The target was the bacterial microcompartment shell protein EutL (circularly permuted BMC domain) from Clostridium perfringens.

Target sequence: GFVSANEDDSICYYAQCVSRTGSYLSKTAGIREGEALAYLVAPPLEAMYALDAALKAADVEMCEFFAPPTETNFAGALLTGSQSACKAACDAFAEAVQSVASNPLGF

Starting minibinder: QNYENWSDEELLDFFINFSLEDYRKNYPGLYSDEEIIQRLERVFEAMKEGGYHRLLLVKLAEMYYNQ

All structures and binding outcomes here were computed, not measured.

The first mutant changed binder Phe15 to Ile, Leu56 to Ser and Met63 to Tyr. On the target, Phe15 had touched Met48, Leu56 had met Leu51 and Asp52, and Met63 had covered Phe65 through Ala67. With these mutations in place, the binder was predicted to fall far short of the starting baseline. No reliable bound arrangement emerged; lost hydrophobic packing was a plausible cause.

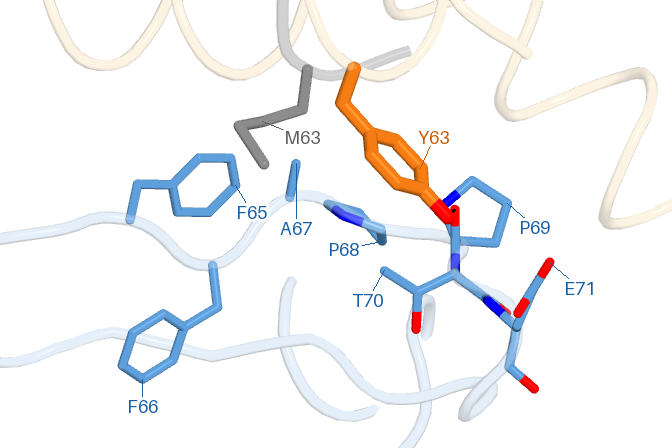
Met63 to Tyr, with the old side chain gray, the new one orange and target Phe65 through Glu71 blue. Only one of the repeated predictions is pictured each time, with dashes for its possible hydrogen bonds; a bond that most other predictions lack is treated as absent in the text.

Binder Asp22 to His replaced a hydrogen-bond partner of target Asn73, while Gln38 to Glu altered a residue grazing target Leu105. The pair appeared to boost predicted binding slightly and was carried forward. His22 hydrogen-bonded to the target's Asn73 backbone and rested against Pro44 and Pro68, whereas Glu38 stayed peripheral. Ring packing against prolines probably helped, although neither mutation was tested alone.

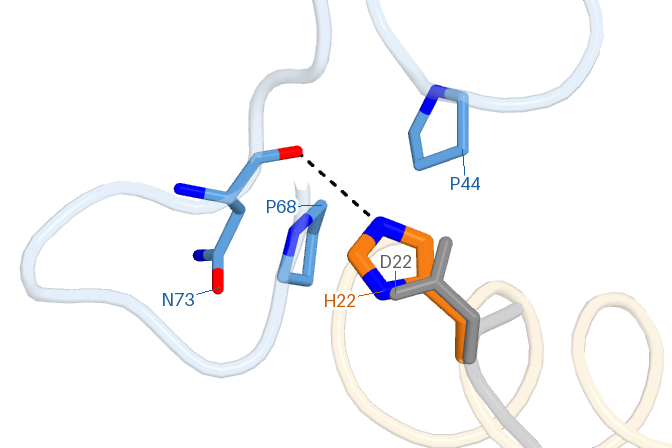
Asp22 to His beside target Pro44, Pro68 and Asn73.

Next came binder Tyr27 to Phe, Arg39 to Ile and Leu40 to Ala. On the target, Tyr27 had touched Pro43 and Leu40 had touched Leu45; Arg39 had contacted Leu45, Pro104 and Phe107. This binder was a stronger predicted hit and became the baseline. Phe27 added target Phe74, Ile39 kept those three nonpolar partners, and Ala40 only brushed Leu45. Less polar side chains at 27 and 39 may have suited these hydrophobic patches.

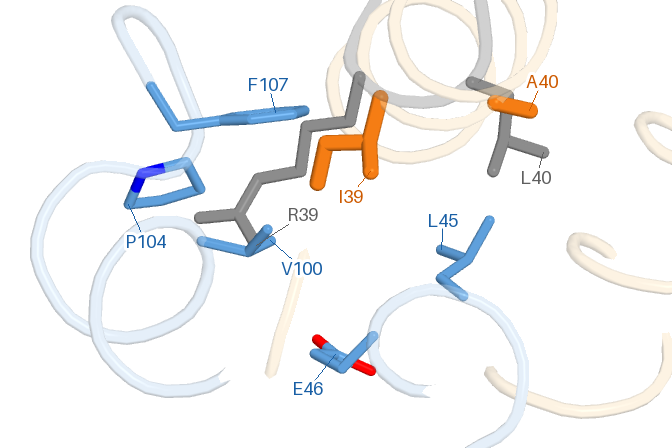
Arg39 to Ile and Leu40 to Ala near target Leu45, Pro104 and Phe107.

Binder Asn17 to Asp, outside the interface, accompanied Leu56 to Ile and Met63 to Glu, whose originals had touched target Leu51, Asp52 and Phe65 through Ala67. In this mutant, the modelled bond with the target was weaker than in the baseline. Ile56 shifted to target Met48, Met62 and Phe65, Glu63 made only glancing contact, and binder Ala46 lost target Tyr49 and Lys56. The binder may have seated less well overall.

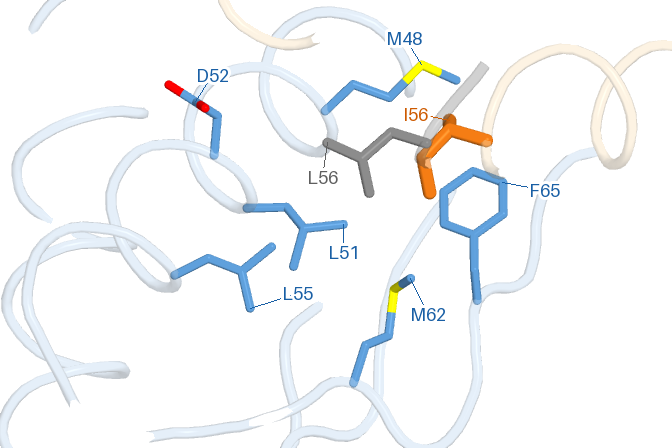
Leu56 to Ile among target Met48, Leu51, Met62 and Phe65.

Binder Leu30 to Gln, at a contact with target Ile11, was combined with Leu56 to Ile and Met63 to Ala, at the target's Leu51 and Phe65 patches. Swapped into the baseline, these changes severely impaired predicted binding. Ile56 stayed engaged, but Gln30 left the target and Ala63 retained only target Ala67. Thinning two separate hydrophobic contacts probably contributed.

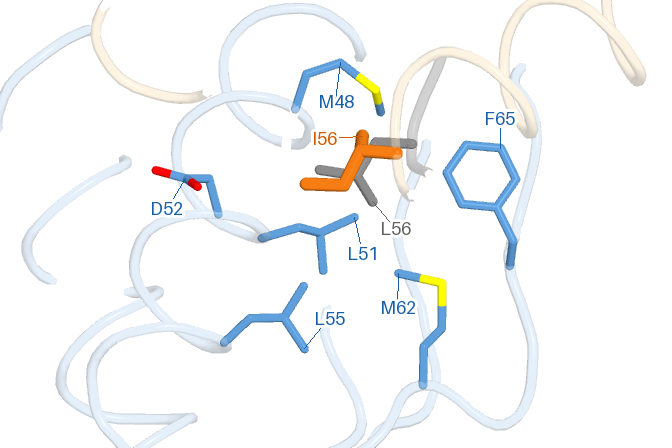
Leu56 to Ile facing target Met48, Leu51, Asp52 and Leu55.

Another mutant changed binder Ala46 to His, Met47 to Glu and Tyr64 to Val. On the target, Ala46 had engaged Tyr49 and Lys56, Met47 had touched Met48 and Asp52, and Tyr64 had grazed Pro68. With these in place, the binder was expected to underperform the baseline. His46 kept both partners and Val64 reached target Pro69. Glu47 lost target Met48 while remaining against Asp52, suggesting that useful packing had given way to charge repulsion.

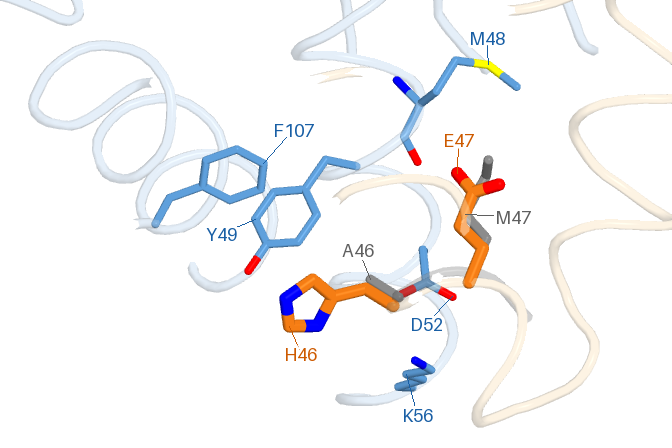
Ala46 to His and Met47 to Glu near target Met48, Tyr49, Asp52 and Lys56.

Binder Leu56 to Ile and Met63 to Glu were then tried as a pair, again at the target's Leu51 and Phe65 patches. In the prediction they appeared neutral, and the baseline stood. Ile56 kept its partners and added target Met48, while Glu63 lay against target Phe65 and Ala67, apparently preserving enough packing. Why adding Asn17 to Asp had given a worse result was unclear, since that residue had no steady target contact.

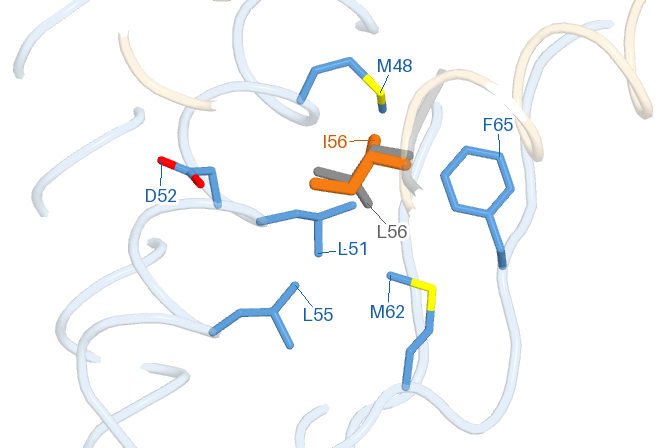
Leu56 to Ile beside target Met48, Leu51 and Asp52.

Binder Asn26 to Phe and Phe27 to Glu replaced, respectively, a hydrogen-bond partner of target Asn73 and a ring against target Pro43 and Phe74. The resulting binder was a comparable predicted hit and was not kept. Phe26 spread over target Glu71 through Asn73, while Glu27 scarcely reached the surface. The new packing may have offset the loss.

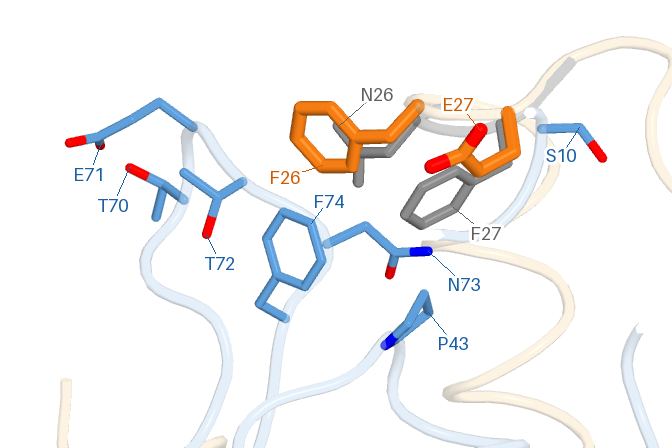
Asn26 to Phe and Phe27 to Glu near target Pro43, Asn73 and Phe74.

Binder Val43 to Leu enlarged a residue lying against target Met48, Tyr49 and Phe107, and Leu57 to Tyr enlarged one grazing Met48. In this mutant, computed binding was about as strong as in the baseline, which stayed. Leu43 exchanged target Met48 for Leu45 and Val100, while Tyr57 settled against Met48. Hydrophobic contact seemed to have been redistributed without net benefit.

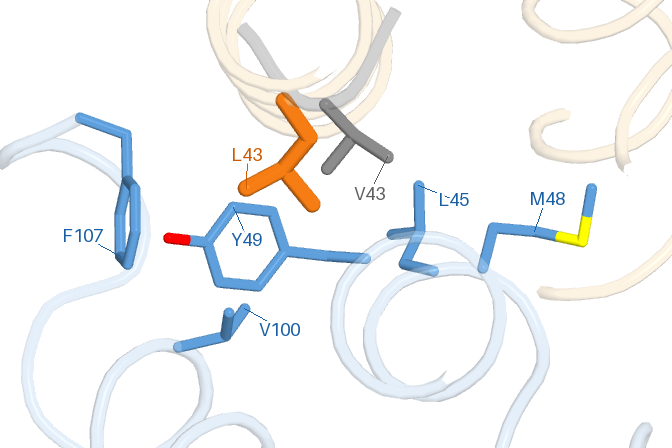
Val43 to Leu among target Leu45, Tyr49, Val100 and Phe107.

Binder Phe15 to Leu, Phe27 to Asp and Leu56 to Ile altered residues touching target Leu45 and Met48, Pro43 and Phe74, and Leu51 and Asp52, respectively. Introduced into the baseline, they left predicted binding about the same and were set aside. Leu15 kept both partners, Asp27 merely brushed target Ser10, and Ile56 met target Met48 and Phe65. Neither aromatic ring seemed essential in this combination.

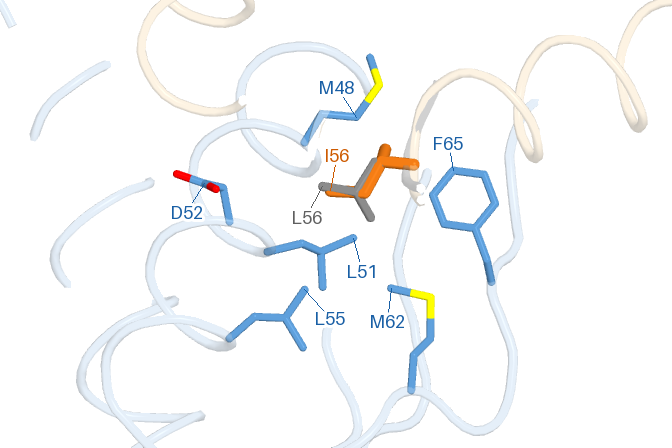
Leu56 to Ile near target Met48, Leu51 and Phe65.

Binder Ser19 to Leu, His22 to Tyr and Tyr31 to Ile followed. On the target, Ser19 had touched Leu45, His22 had engaged Pro44, Pro68 and Asn73, and Tyr31 had hydrogen-bonded to Glu46 while contacting Leu45 and Pro104. With these in place, the binder was predicted to trail the baseline. Leu19 and Tyr22 preserved their contacts, but Ile31 had no stable partner. Losing Tyr31's reach and hydroxyl was a likely cost, though not isolated.

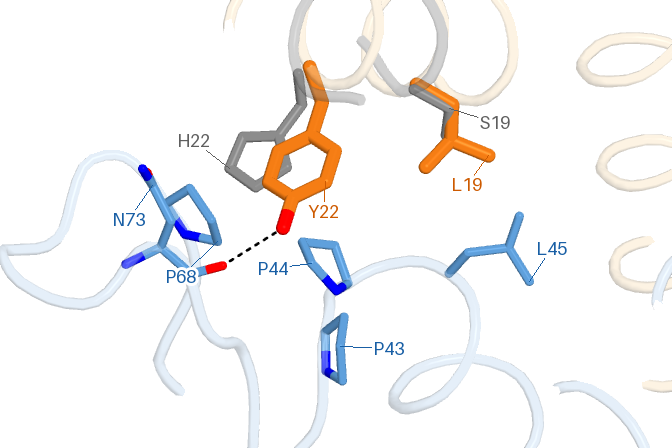
His22 to Tyr and Ser19 to Leu beside target Pro44, Leu45, Pro68 and Asn73.

Binder Asn2 to Asp and Asn17 to Asp, both outside the interface, joined Met63 to Glu at the contact with target Phe65 through Ala67. Together they appeared to improve computed binding slightly and formed the new baseline. Glu63 retained target Phe65 and Ala67, and binder Leu56 and Leu60 gained target Met48. That packing may have helped, but neither aspartate engaged the target, and the source of the gain remained uncertain.

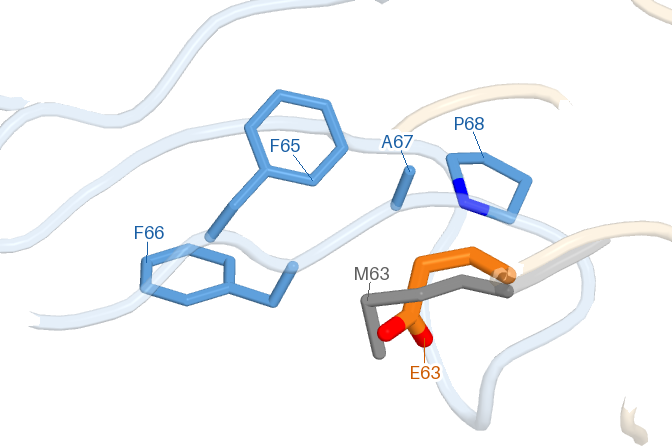
Met63 to Glu alongside target Phe65 through Pro68.

Binder Glu35 to Leu, Val43 to Leu and Ala46 to Arg came next. On the target, Glu35 had touched Leu105, Val43 had met Met48, Tyr49 and Phe107, and Ala46 had engaged Tyr49 and Lys56. This binder was a far weaker predicted hit than the baseline. Leu35 added target Pro104, Leu43 traded target Met48 for Leu45, and Arg46 hydrogen-bonded to the target's Phe107 backbone. However, binder Tyr31, Ile39 and Arg42 each lost a contact with the target's C-terminal loop, suggesting a disturbed fit there.

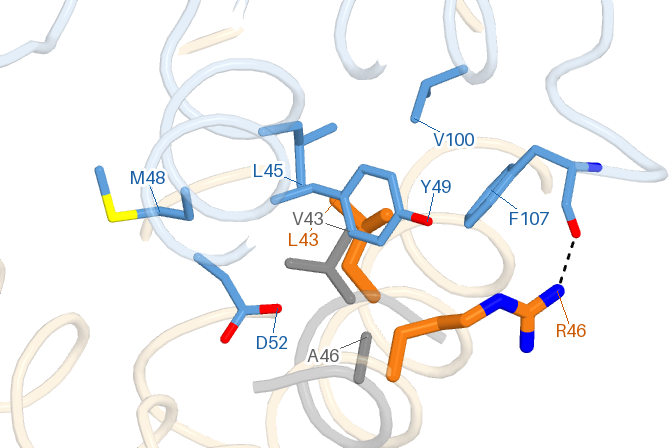
Val43 to Leu and Ala46 to Arg near target Leu45, Tyr49 and Phe107.

Binder Val43 to Phe, at the same target Tyr49 patch, was combined with Leu60 to Val and Gln67 to Trp. Leu60 had touched target Met48 and Phe65, and Gln67 target Pro69. In this mutant, the modelled bond was about as strong as in the baseline, which was retained. Phe43 reached target Leu45 and Val100, Val60 added target Pro68, and Trp67 covered target Pro69 through Glu71. Binder His22 lost target Pro68 and Asn73, perhaps cancelling those gains.

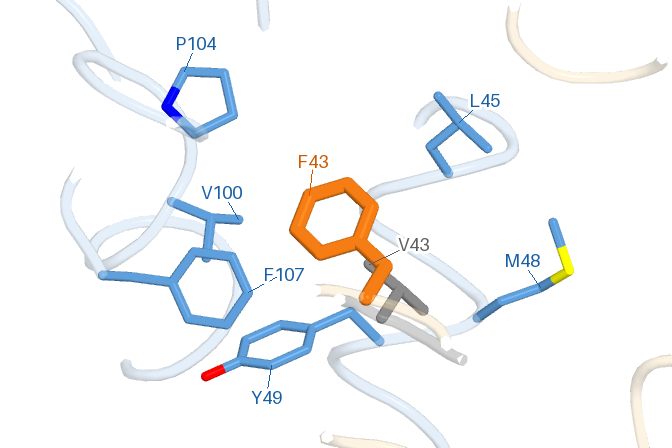
Val43 to Phe among target Leu45, Tyr49, Val100 and Phe107.

Another mutant carried binder Ile39 to Leu, Arg42 to Val and Tyr64 to Leu. On the target, Ile39 had touched Leu45, Pro104 and Phe107, Arg42 had hydrogen-bonded to the Gly106 and Phe107 backbone, and Tyr64 had grazed Pro68. Swapped into the baseline, these changes slightly impaired predicted binding. Leu39 kept its partners and Leu64 remained marginal. Val42 still touched target Phe107 but could not supply arginine's hydrogen bonds, a plausible reason for the small decline.

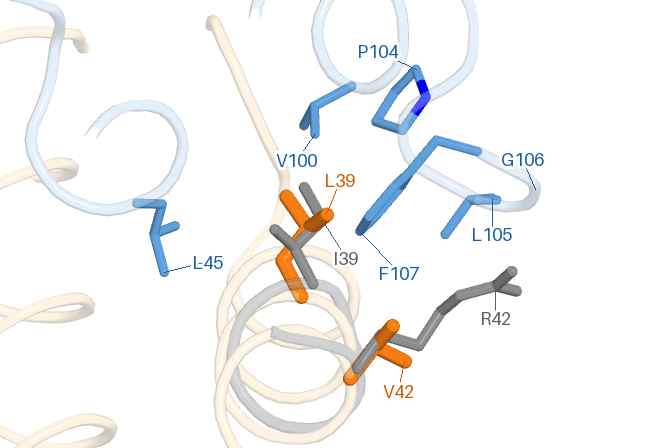
Ile39 to Leu and Arg42 to Val beside target Leu45 and Pro104 through Phe107.

Binder Ile36 to Leu, Tyr52 to Phe and Gln67 to Ile changed residues that had, respectively, skimmed target Leu45, rested on Leu55 and Lys56, and touched Pro69. With these in place, the binder was predicted to roughly match the baseline, which stood. Leu36 and Phe52 behaved like their predecessors, while Ile67 disengaged. The Tyr52 hydroxyl and the terminal contact both seemed dispensable.

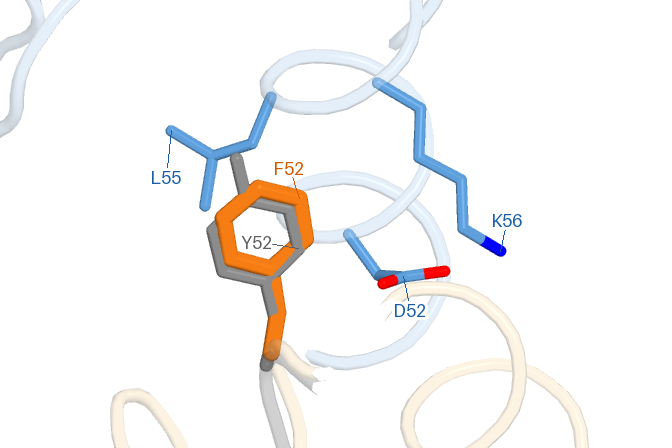
Tyr52 to Phe near target Asp52, Leu55 and Lys56.

Binder Ser19 to Trp and Tyr64 to Trp replaced a small residue against target Leu45 and a ring grazing target Pro68. The pair appeared to compromise predicted binding severely. Trp19 contacted target Leu45 and Met48, and Trp64 reached target Pro69, but binder Phe15, Phe18 and Tyr23 each lost a partner. The bulky indole at 19 may have displaced the first helix, although it was not tested separately.

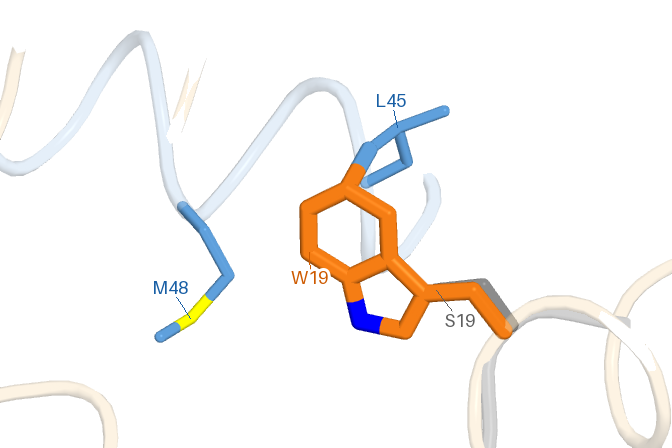
Ser19 to Trp beside target Leu45 and Met48.

The best design carried Asn2 to Asp, Asn17 to Asp, Asp22 to His, Tyr27 to Phe, Gln38 to Glu, Arg39 to Ile, Leu40 to Ala and Met63 to Glu. It was predicted to bind far better than the start, with a confidently modelled interface.

Final sequence: QDYENWSDEELLDFFIDFSLEHYRKNFPGLYSDEEIIEIAERVFEAMKEGGYHRLLLVKLAEEYYNQ

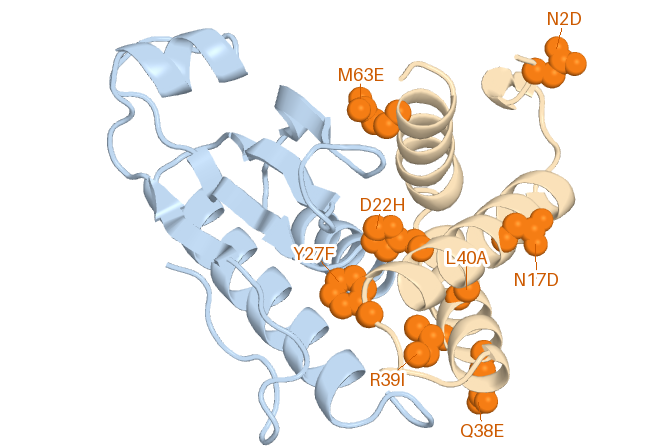
The final complex, with the target pale blue, the binder pale orange and the mutated side chains as orange spheres.

The predictions favored hydrophobic coverage of target Leu45, Met48, Tyr49 and Phe107, supplied by binder Phe15, Ile39, Val43, Met47, Leu56 and Leu60. They also favored rings at binder positions 18, 22 and 23 against the target's prolines. Around that core, the best model placed hydrogen bonds from binder His22 to the target's Asn73 backbone, from Tyr23 and Tyr31 to target Glu46, and from Arg42 to the target's C-terminal backbone. Binder positions 27 and 67 tolerated varied chemistry, 52 accepted either Tyr or Phe, and in some combinations 43 took larger hydrophobic residues and 63 took Glu.

The predictions disfavored combinations that put bulk at binder 19 or 46, an acid at 47 beside target Asp52, polar residues at 30 or 56, or aliphatic residues in place of Tyr31 or Arg42. Because mutations always came in groups, these individual preferences remained inferences. New contacts often brought no predicted benefit when established ones were lost nearby.